Student: Which surface of the Bradyrhizobium tail assembly chaperone does this 77-residue minibinder cover?

The target sequence is: MTETPKKKLKLSSMKVDLDKEREGSWEPALDIDPDISWFVRSTNYGPFKTARDAVQIRLSRKHGNNVPDDVLAEEYGKLAVQHLLLGWEGLAEDDEITDIPYSPEKARDILTDPAYRLIRGSIYMAASRVGIGEAEFVGAGAKN

The starting binder is: SEEEELVKAVFKVAVRFASAYLRAKGDPEKQEQVKENMRKFMREYGLDPAEPAGRLVEDFIEALGDSEAMERVIVRQ

The two are predicted to dock like this:
């Protein structure tokens, strides 16, 4: 019996929007609340990758495989603030009505705080989506 | 290299599956279907978990629904 031939990825499914990757795009916080949006660059953004690689080497040398949560928040939070996060909409005060405006200072306070690791994670997930189209693999088994 | 380019392409596809999983929040049947489709994708494209591209898809499957695990998978790429 012959095996079914393996499929190959088609060229159009590999295309990305290079301008969005560099300049950013609005991405919903799908893992938290899609009414919240992050304005983020891609995790493929060159300066982010360069800084990320340096951080990972330093953390591996100092902590091995056991990086403490507060160190991760400090380092991954700073990387996101410095290279990825450019704005947000839809974050609210405790009254659930008043918007918390974006500022670089507020972003740094939130993203380097281990208590807000879910926000940091949401920003990284949003950044991974920048420049990638939603076609072909979206949803419950639909295929193009 | 061909391996590095395959991993980059598969990363983009895995991100699309993860987005579909998140958009199916509140629908456990659809979320399980997304996992099944990821496994079907691995079979159809011959992505062996012992190889980097197949390992990446498995890492995404295991991290679905786990924000800290998903962050690590994403940042490592």
């Amino acid at each position: 019996m012959t095996e079914t031939p393996k499929k190959k990825l088609k060229l159009s499914s590999m295309k990305v929007d290079l301008d969005k990757e560099r300049e950013g795009s609005w991405e919903p916080a799908l893992d938290i609340d899609p009414d919240i949006s992050w304005f983020v660059r891609s995790t493929n953004y060159g300066p982010f990758k360069t800084a990320r690689d340096a951080v990972q080497i330093r953390l591996s040398r100092k902590h091995g495989n056991n990086v403490p949560d507060d160190v991760l928040a400090e380092e991954y939070g700073k990387l996101a603030v410095q290279h990825l996060l450019l704005g947000w909409e839809g974050l609210a005060e405790d009254d659930e009505i008043t918007d918390i405006p974006y500022s670089p200072e507020k972003a740094r306070d939130i993203l380097t705080d281990p208590a807000y690791r879910l926000i940091r994670g949401s920003i990284y997930m949003a950044a991974s989506r920048v420049g990638i189209g939603e076609a072909e693999f979206v949803g419950a088994g639909a295929k193009n | 290299s061909e391996e590095e380019e395959l991993v980059k392409a598969v990363f983009k596809v895995a991100v699309r599956f993860a987005s579909a999983y998140l958009r199916a929040k509140g629908d456990p049947e659809k979320q399980e279907q997304v996992k099944e489709n990821m496994r079907k994708f691995m079979r159809e494209y011959g992505l062996d978990p012992a190889e980097p591209a197949g390992r990446l898809v498995e890492d995404f499957i295991e991290a679905l629904g786990d924000s800290e695990a998903m962050e690590r998978v994403i940042v490592r790429q």

Tutor: It covers a helical face that includes target Y76, Y124, M125 and S128, along with neighbouring loops and stretches near both ends of the chain. Binder helices 1 and 4 share that face, while helix 2 lies against target K7 through L9. The structures and outcomes here are all computed predictions, with no measured affinities behind them. Each variant is built on and compared with the incumbent, the best design so far.

Student: In binder helix 1, R23 rests on target L30 and forms a salt bridge with E134. What does R23→E do?

Tutor: The predicted effect is strongly negative, so the starting design stays. The variant cannot be placed reliably on the target, leaving its contacts unknown. Repulsion between the new carboxylate and target E134 is a plausible cause.

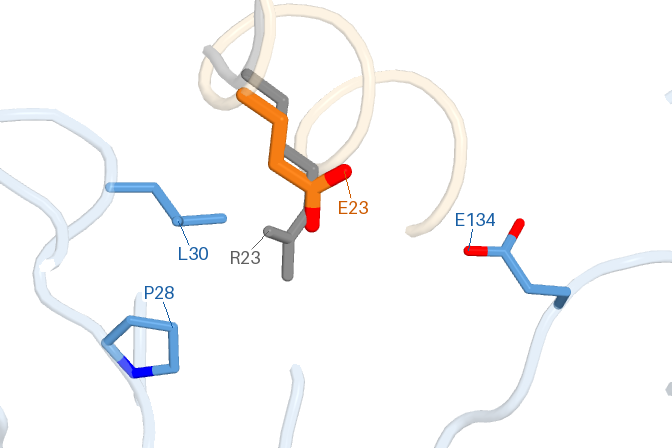
R23→E near target L30 and E134, with the old side chain gray, the new one orange and target residues blue. Each close-up shows one of several predicted models, with close polar atoms joined by dashes; the text counts only contacts that most of the models share.

Student: What about S19→T with E71→M? Binder S19 grazes target L30 and R129, while E71, in helix 4, meets target Y76 and Y124 and pairs with R120.

Tutor: This variant ranks better and becomes the incumbent. T19 settles against target R129, and M71 lies against target Y76, R120 and Y124 without the salt bridge. Methionine may suit those aromatic neighbours better than a charge does, but neither change can be credited alone.

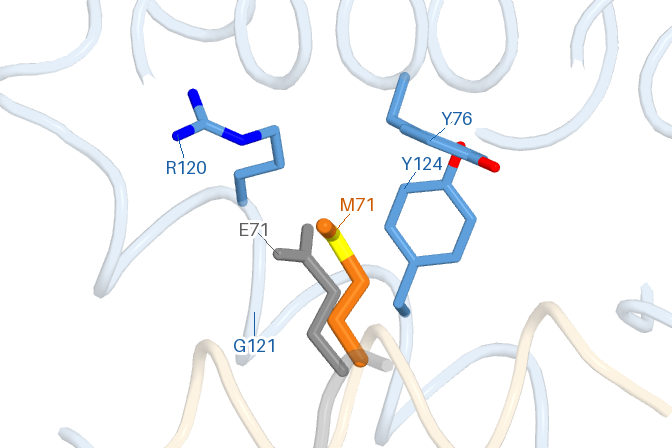
E71→M among target Y76, R120 and Y124.

Student: Binder L22 contacts target L30 and D31, and binder I74 contacts target T43, M125 and S128. How do L22→Y and I74→N fare together?

Tutor: They rank far worse. Y22 keeps the leucine's partners and adds target M125, whereas N74 only skims target R52, M125 and S128. Lost nonpolar packing at position 74 is a likely cost, though the bulky tyrosine could contribute.

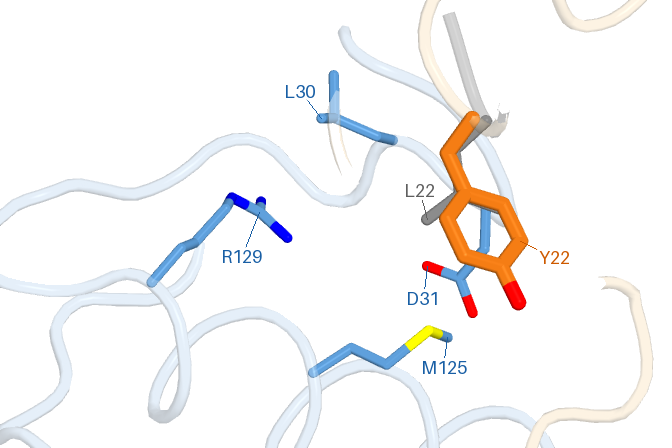
L22→Y beside target L30, D31 and M125.

Student: K25, in a binder loop, hydrogen-bonds to the backbone of target I32. What happens with K25→H?

Tutor: The ranking hardly moves, and K25 stays. Histidine makes no lasting contact with the target, which suggests that this hydrogen bond adds little.

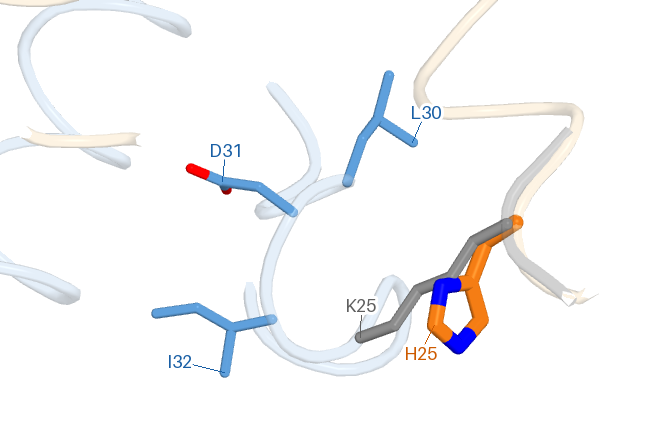
K25→H near target L30, D31 and I32.

Student: And F17→M? That helix 1 ring lies against target G139 and A140.

Tutor: It has a large negative predicted effect. M17 only brushes target F137. Binder T19 also loses target R129, and binder E44 loses its backbone hydrogen bond to target K7. A broad, rigid ring may support the target's C-terminal loop in a way that a flexible chain cannot.

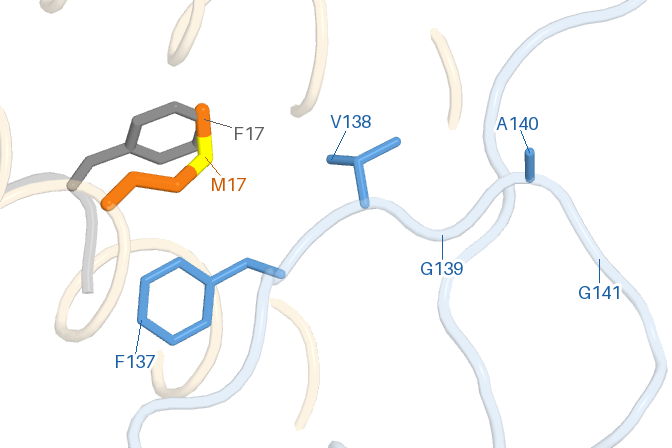
F17→M alongside target F137 through G141.

Student: Binder K12, also in helix 1, touches target V16 and I132. How does K12→I compare?

Tutor: Its predicted effect is positive, and I12 is carried forward. The isoleucine sits against target M14 and I132. These nonpolar neighbours probably favor a branched hydrocarbon over a side chain ending in a charge.

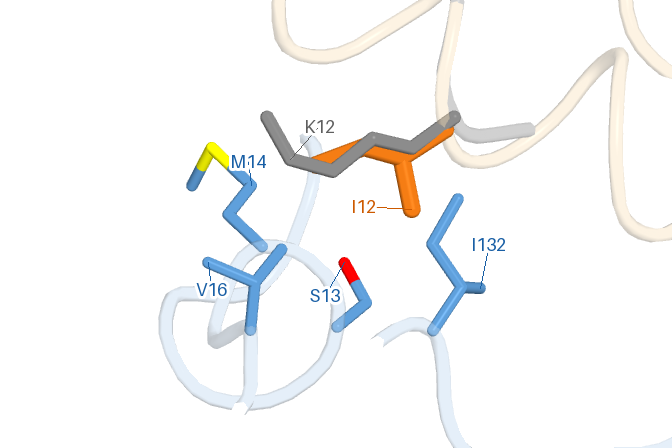
K12→I among target M14, V16 and I132.

Student: Binder R23 still meets target L30 and pairs with E134. What comes of R23→H?

Tutor: It ranks about level, so the incumbent keeps arginine. H23 retains target L30 but has no salt bridge. The bridge therefore seems dispensable, and the earlier glutamate more likely suffered from bringing in a negative charge.

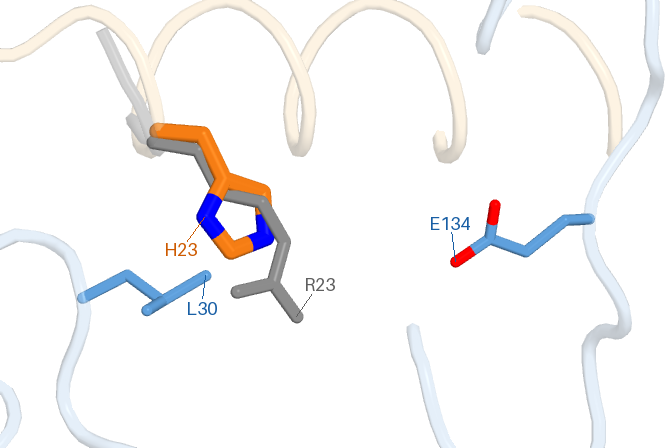
R23→H beside target L30 and E134.

Student: Early in helix 1, binder L6 has only a glancing contact with target L9. Does L6→V matter?

Tutor: The predicted effect is neutral, and L6 remains. The shorter valine has no persistent target contact, but there was apparently little to lose.

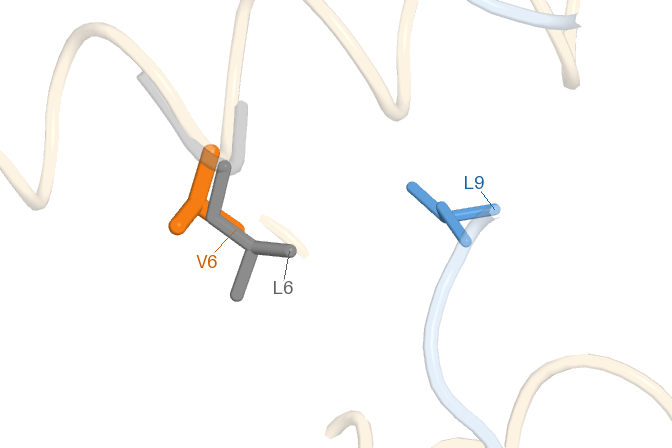
L6→V near target L9.

Student: At the binder's C-terminus, Q77 just reaches target R52. What about Q77→D?

Tutor: That ranks worse. D77 lies against target R52 and forms a salt bridge with it, so the contacts do not explain the result. An added ion pair does not guarantee stronger predicted binding.

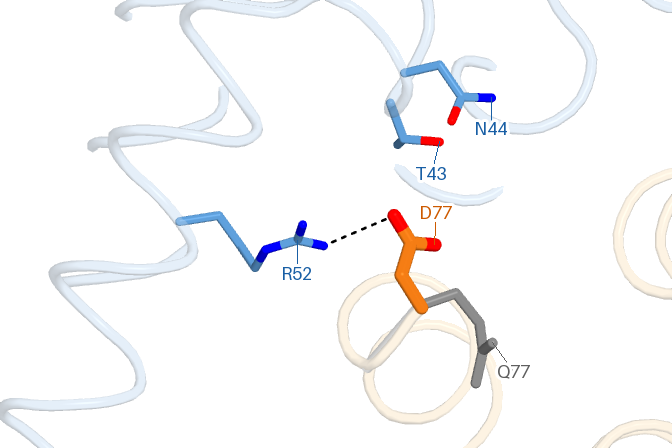
Q77→D near target T43, N44 and R52.

Student: Binder V10, in helix 1, skims target L9. How does V10→Y do?

Tutor: It comes out about even and is not kept. The tyrosine makes fuller contact with target L9, but extra packing at this spot seems to count for little.

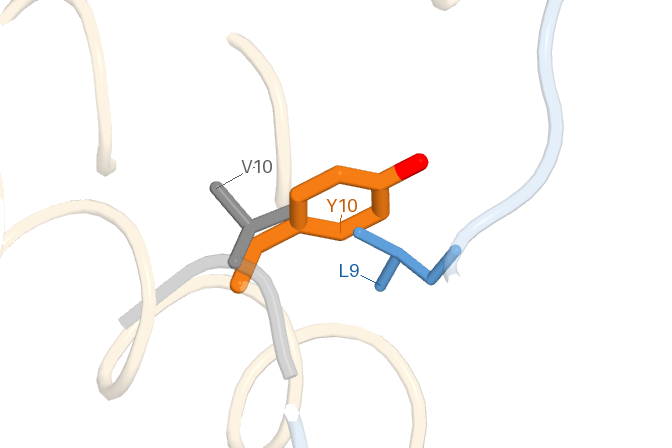
V10→Y beside target L9.

Student: In helix 4, S67 touches target G121 and hydrogen-bonds to D31. Binder V75 rests on target Y76 and Y124, with its backbone hydrogen-bonded to R52 and Q56. What follows from S67→F plus V75→Y?

Tutor: The pair ranks far worse. F67 contacts target G121, Y124 and M125 without the hydrogen bond, and Y75 only grazes target R52, Q56 and Y76. Binder V15, K25 and E68 lose contacts too. The larger side chains may disturb how the binder seats, though either could be responsible.

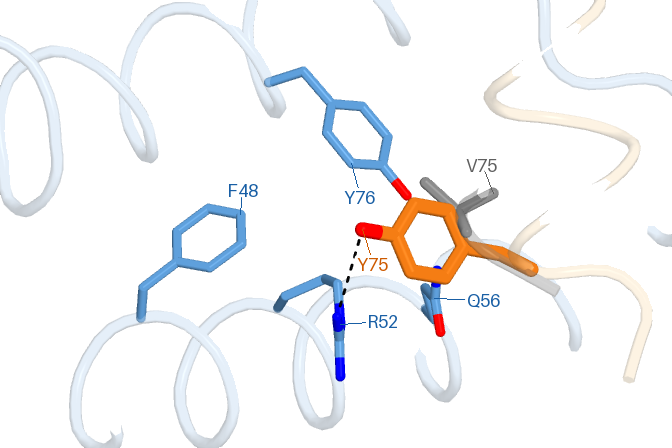
V75→Y near target R52, Q56 and Y76, with the old binder laid onto the new pose.

Student: In the incumbent, binder F17 leans on target V138. What does F17→Y do?

Tutor: There is no appreciable predicted effect, so F17 stays. Y17 makes only light contact with target A140. Since tyrosine is tolerated where methionine is not, the aromatic shape may matter more than any particular contact.

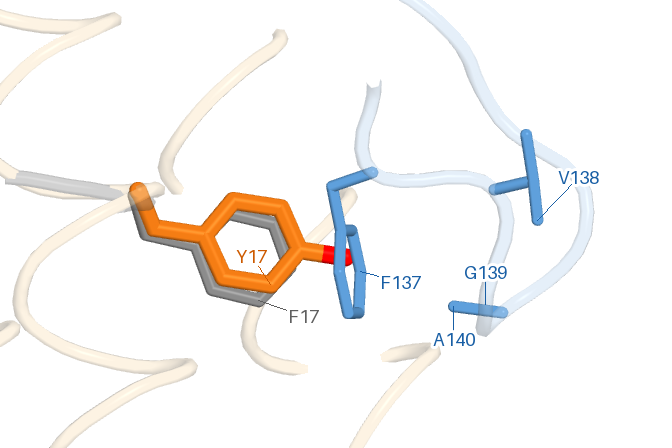
F17→Y alongside target F137 through A140.

Student: Suppose F17→V comes with I74→L. The ring touches target V138, and the isoleucine touches target T43, M125 and S128.

Tutor: The predicted effect is negative. V17 has no stable target contact, while L74 keeps target M125 and S128 and trades T43 for Y124. Losing the ring would fit the other results at position 17, but the leucine's share cannot be separated.

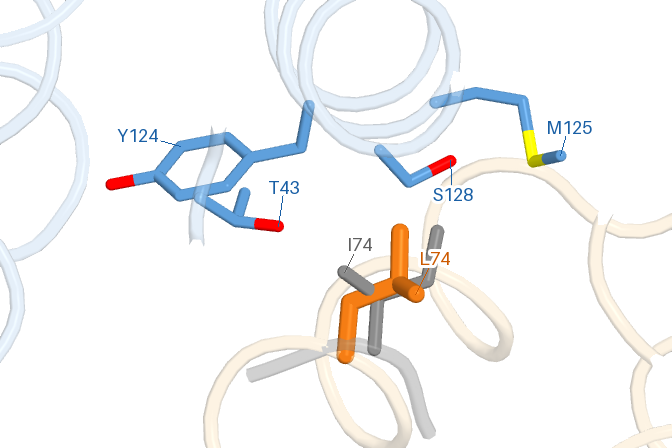
I74→L among target T43, Y124, M125 and S128.

Student: How about K25→H with V75→F? Binder K25 hydrogen-bonds to the backbone of target D31 and I32, and V75 still sits on target Y76 and Y124.

Tutor: This variant ranks worse. H25 loses its hold, while F75 keeps the backbone hydrogen bonds and contacts target F48, R52, Q56, Y76, L79 and Y124. K25→H alone is neutral on an earlier incumbent, so suspicion falls on the phenylalanine. Its wider contacts do not explain the drop, although accommodating a ring may carry a cost.

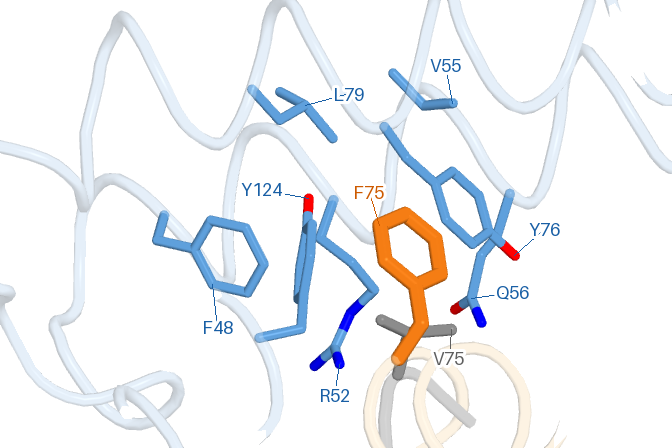
V75→F among target F48, R52, Q56, Y76, L79 and Y124.

Student: What does I74→T do by itself, where the isoleucine spans target T43, M125 and S128?

Tutor: It ranks worse than the incumbent. Of those partners T74 keeps only S128, and binder T19 loses target R129. Threonine is branched like isoleucine but smaller and polar, so the site probably needs more hydrocarbon, consistent with the asparagine variant.

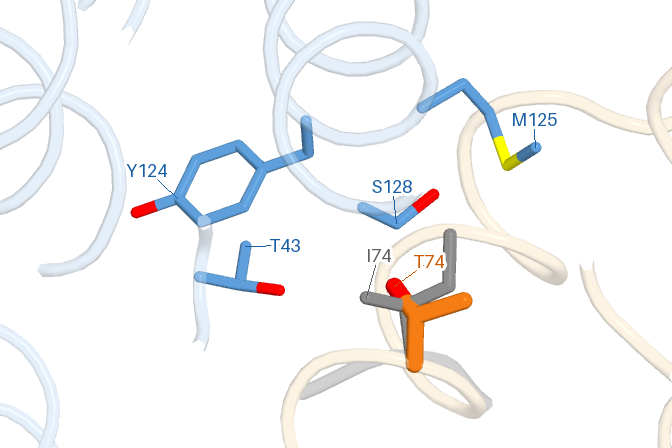
I74→T near target T43, M125 and S128.

Student: Binder T19 contacts target R129, and G46, in a binder loop, brushes target K6. What of T19→N with G46→S?

Tutor: Together they have a negative predicted effect. N19 only skims target L30 and R129, while S46 gains firmer contact with target K6. Asparagine may fit less well, or the loop may need glycine's backbone freedom; this pair cannot distinguish the two.

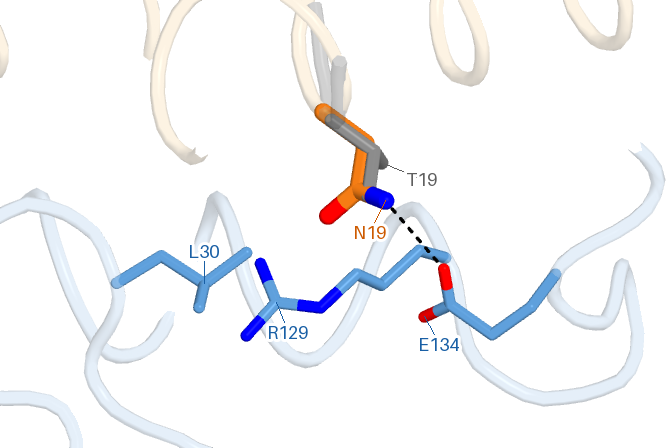
T19→N near target L30, R129 and E134.

Student: A20, in binder helix 1, has no regular partner on the target. How does A20→M rank?

Tutor: About the same, and alanine is retained. M20 just reaches target N144, and binder R16 gains contact with target E136 and F137. These additions along the target's tail appear to be worth little.

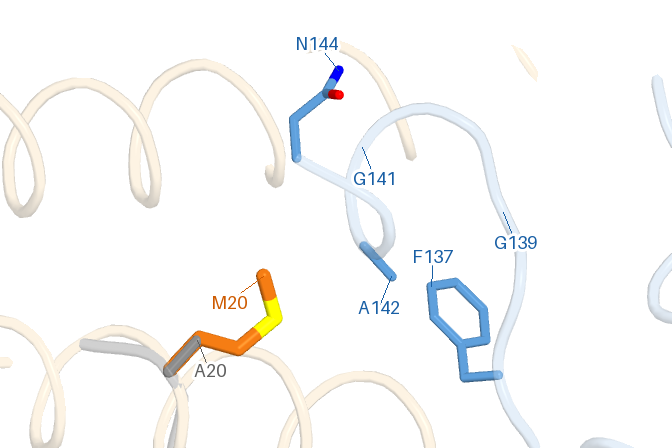
A20→M near target F137, G141 and N144.

Student: Binder R16 touches target I132 and hydrogen-bonds to the backbone of S13 and G133, while binder L22 meets target L30 and D31. What happens with R16→K and L22→Q?

Tutor: The ranking is essentially unchanged, and neither is adopted. K16 keeps target I132 without the hydrogen bonds. Q22 keeps the leucine's partners and adds a hydrogen bond to target R129. Both positions may be tolerant, or a gain may offset a loss.

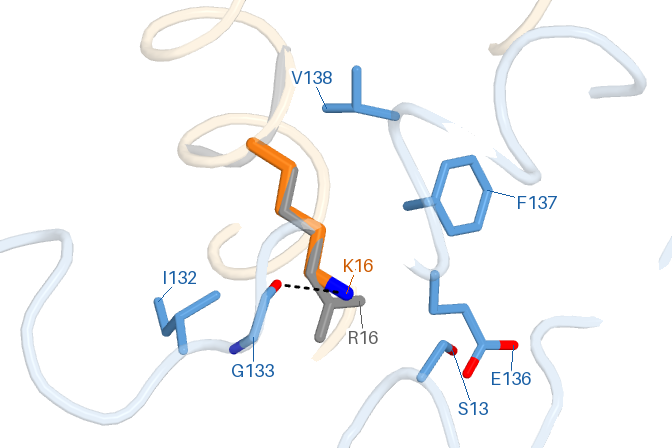
R16→K near target S13, I132 and G133.

Student: Binder A18, in helix 1, makes no consistent target contact. What is the effect of A18→L?

Tutor: The predicted effect is positive, making this the incumbent. L18 reaches target M125, and binder R16 and K25 gain packing against target S13 and D31 respectively, although T19 loses target R129. Leucine probably fills nonpolar space that alanine leaves open.

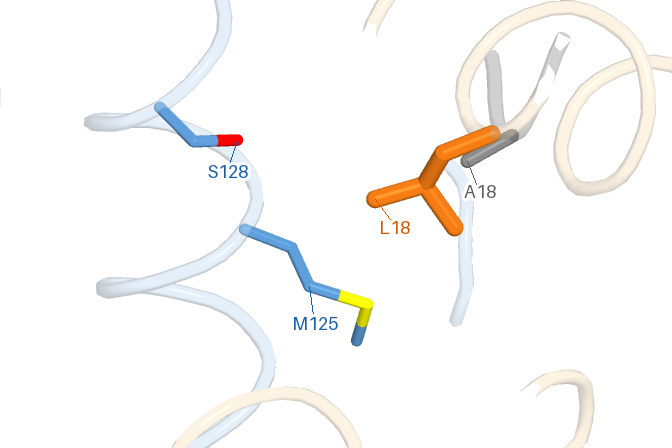
A18→L beside target M125 and S128.

Student: Which design ranks best overall?

Tutor: The one carrying K12→I, A18→L, S19→T and E71→M. It ranks far better than the start, and its interface is predicted with confidence.

Its sequence is: SEEEELVKAVFIVAVRFLTAYLRAKGDPEKQEQVKENMRKFMREYGLDPAEPAGRLVEDFIEALGDSEAMMRVIVRQ

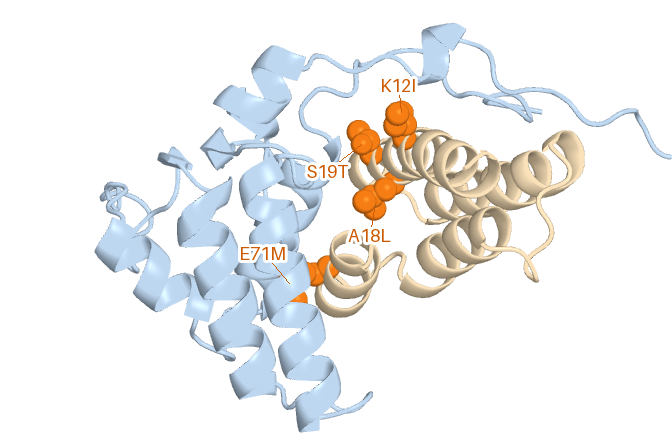
The whole final complex, with the target pale blue, the binder pale orange and side chains that differ from the start as orange spheres.

Student: So what does this target want from a binder?

Tutor: The predictions favor well-sized nonpolar side chains on helices 1 and 4. In helix 1, that means isoleucine at 12 against target M14, V16 and I132, leucine at 18 against target M125, and an aromatic ring at 17 near the target's tail, even though that ring has no firm contact in the final model. In helix 4, they favor isoleucine at 74 against target T43, M125 and S128, and a compact valine at 75 against target Y76 and Y124. Methionine at 71 shares those tyrosines, but its benefit is seen only together with threonine at 19.

Binder V15 on target S128, R129 and I132 also contributes to the modelled interface, as do binder F41, E44 and Y45 along target K7 through L9, though no variant tests them. Binder positions 6, 10, 20 and 25 look more forgiving.

The predictions argue against an acidic residue at binder 23 or 77, losing the ring at 17, a small polar residue at 74 and, less certainly, an aromatic ring at 75. They reward nonpolar groups that fit the available space more reliably than they reward extra contacts or salt bridges.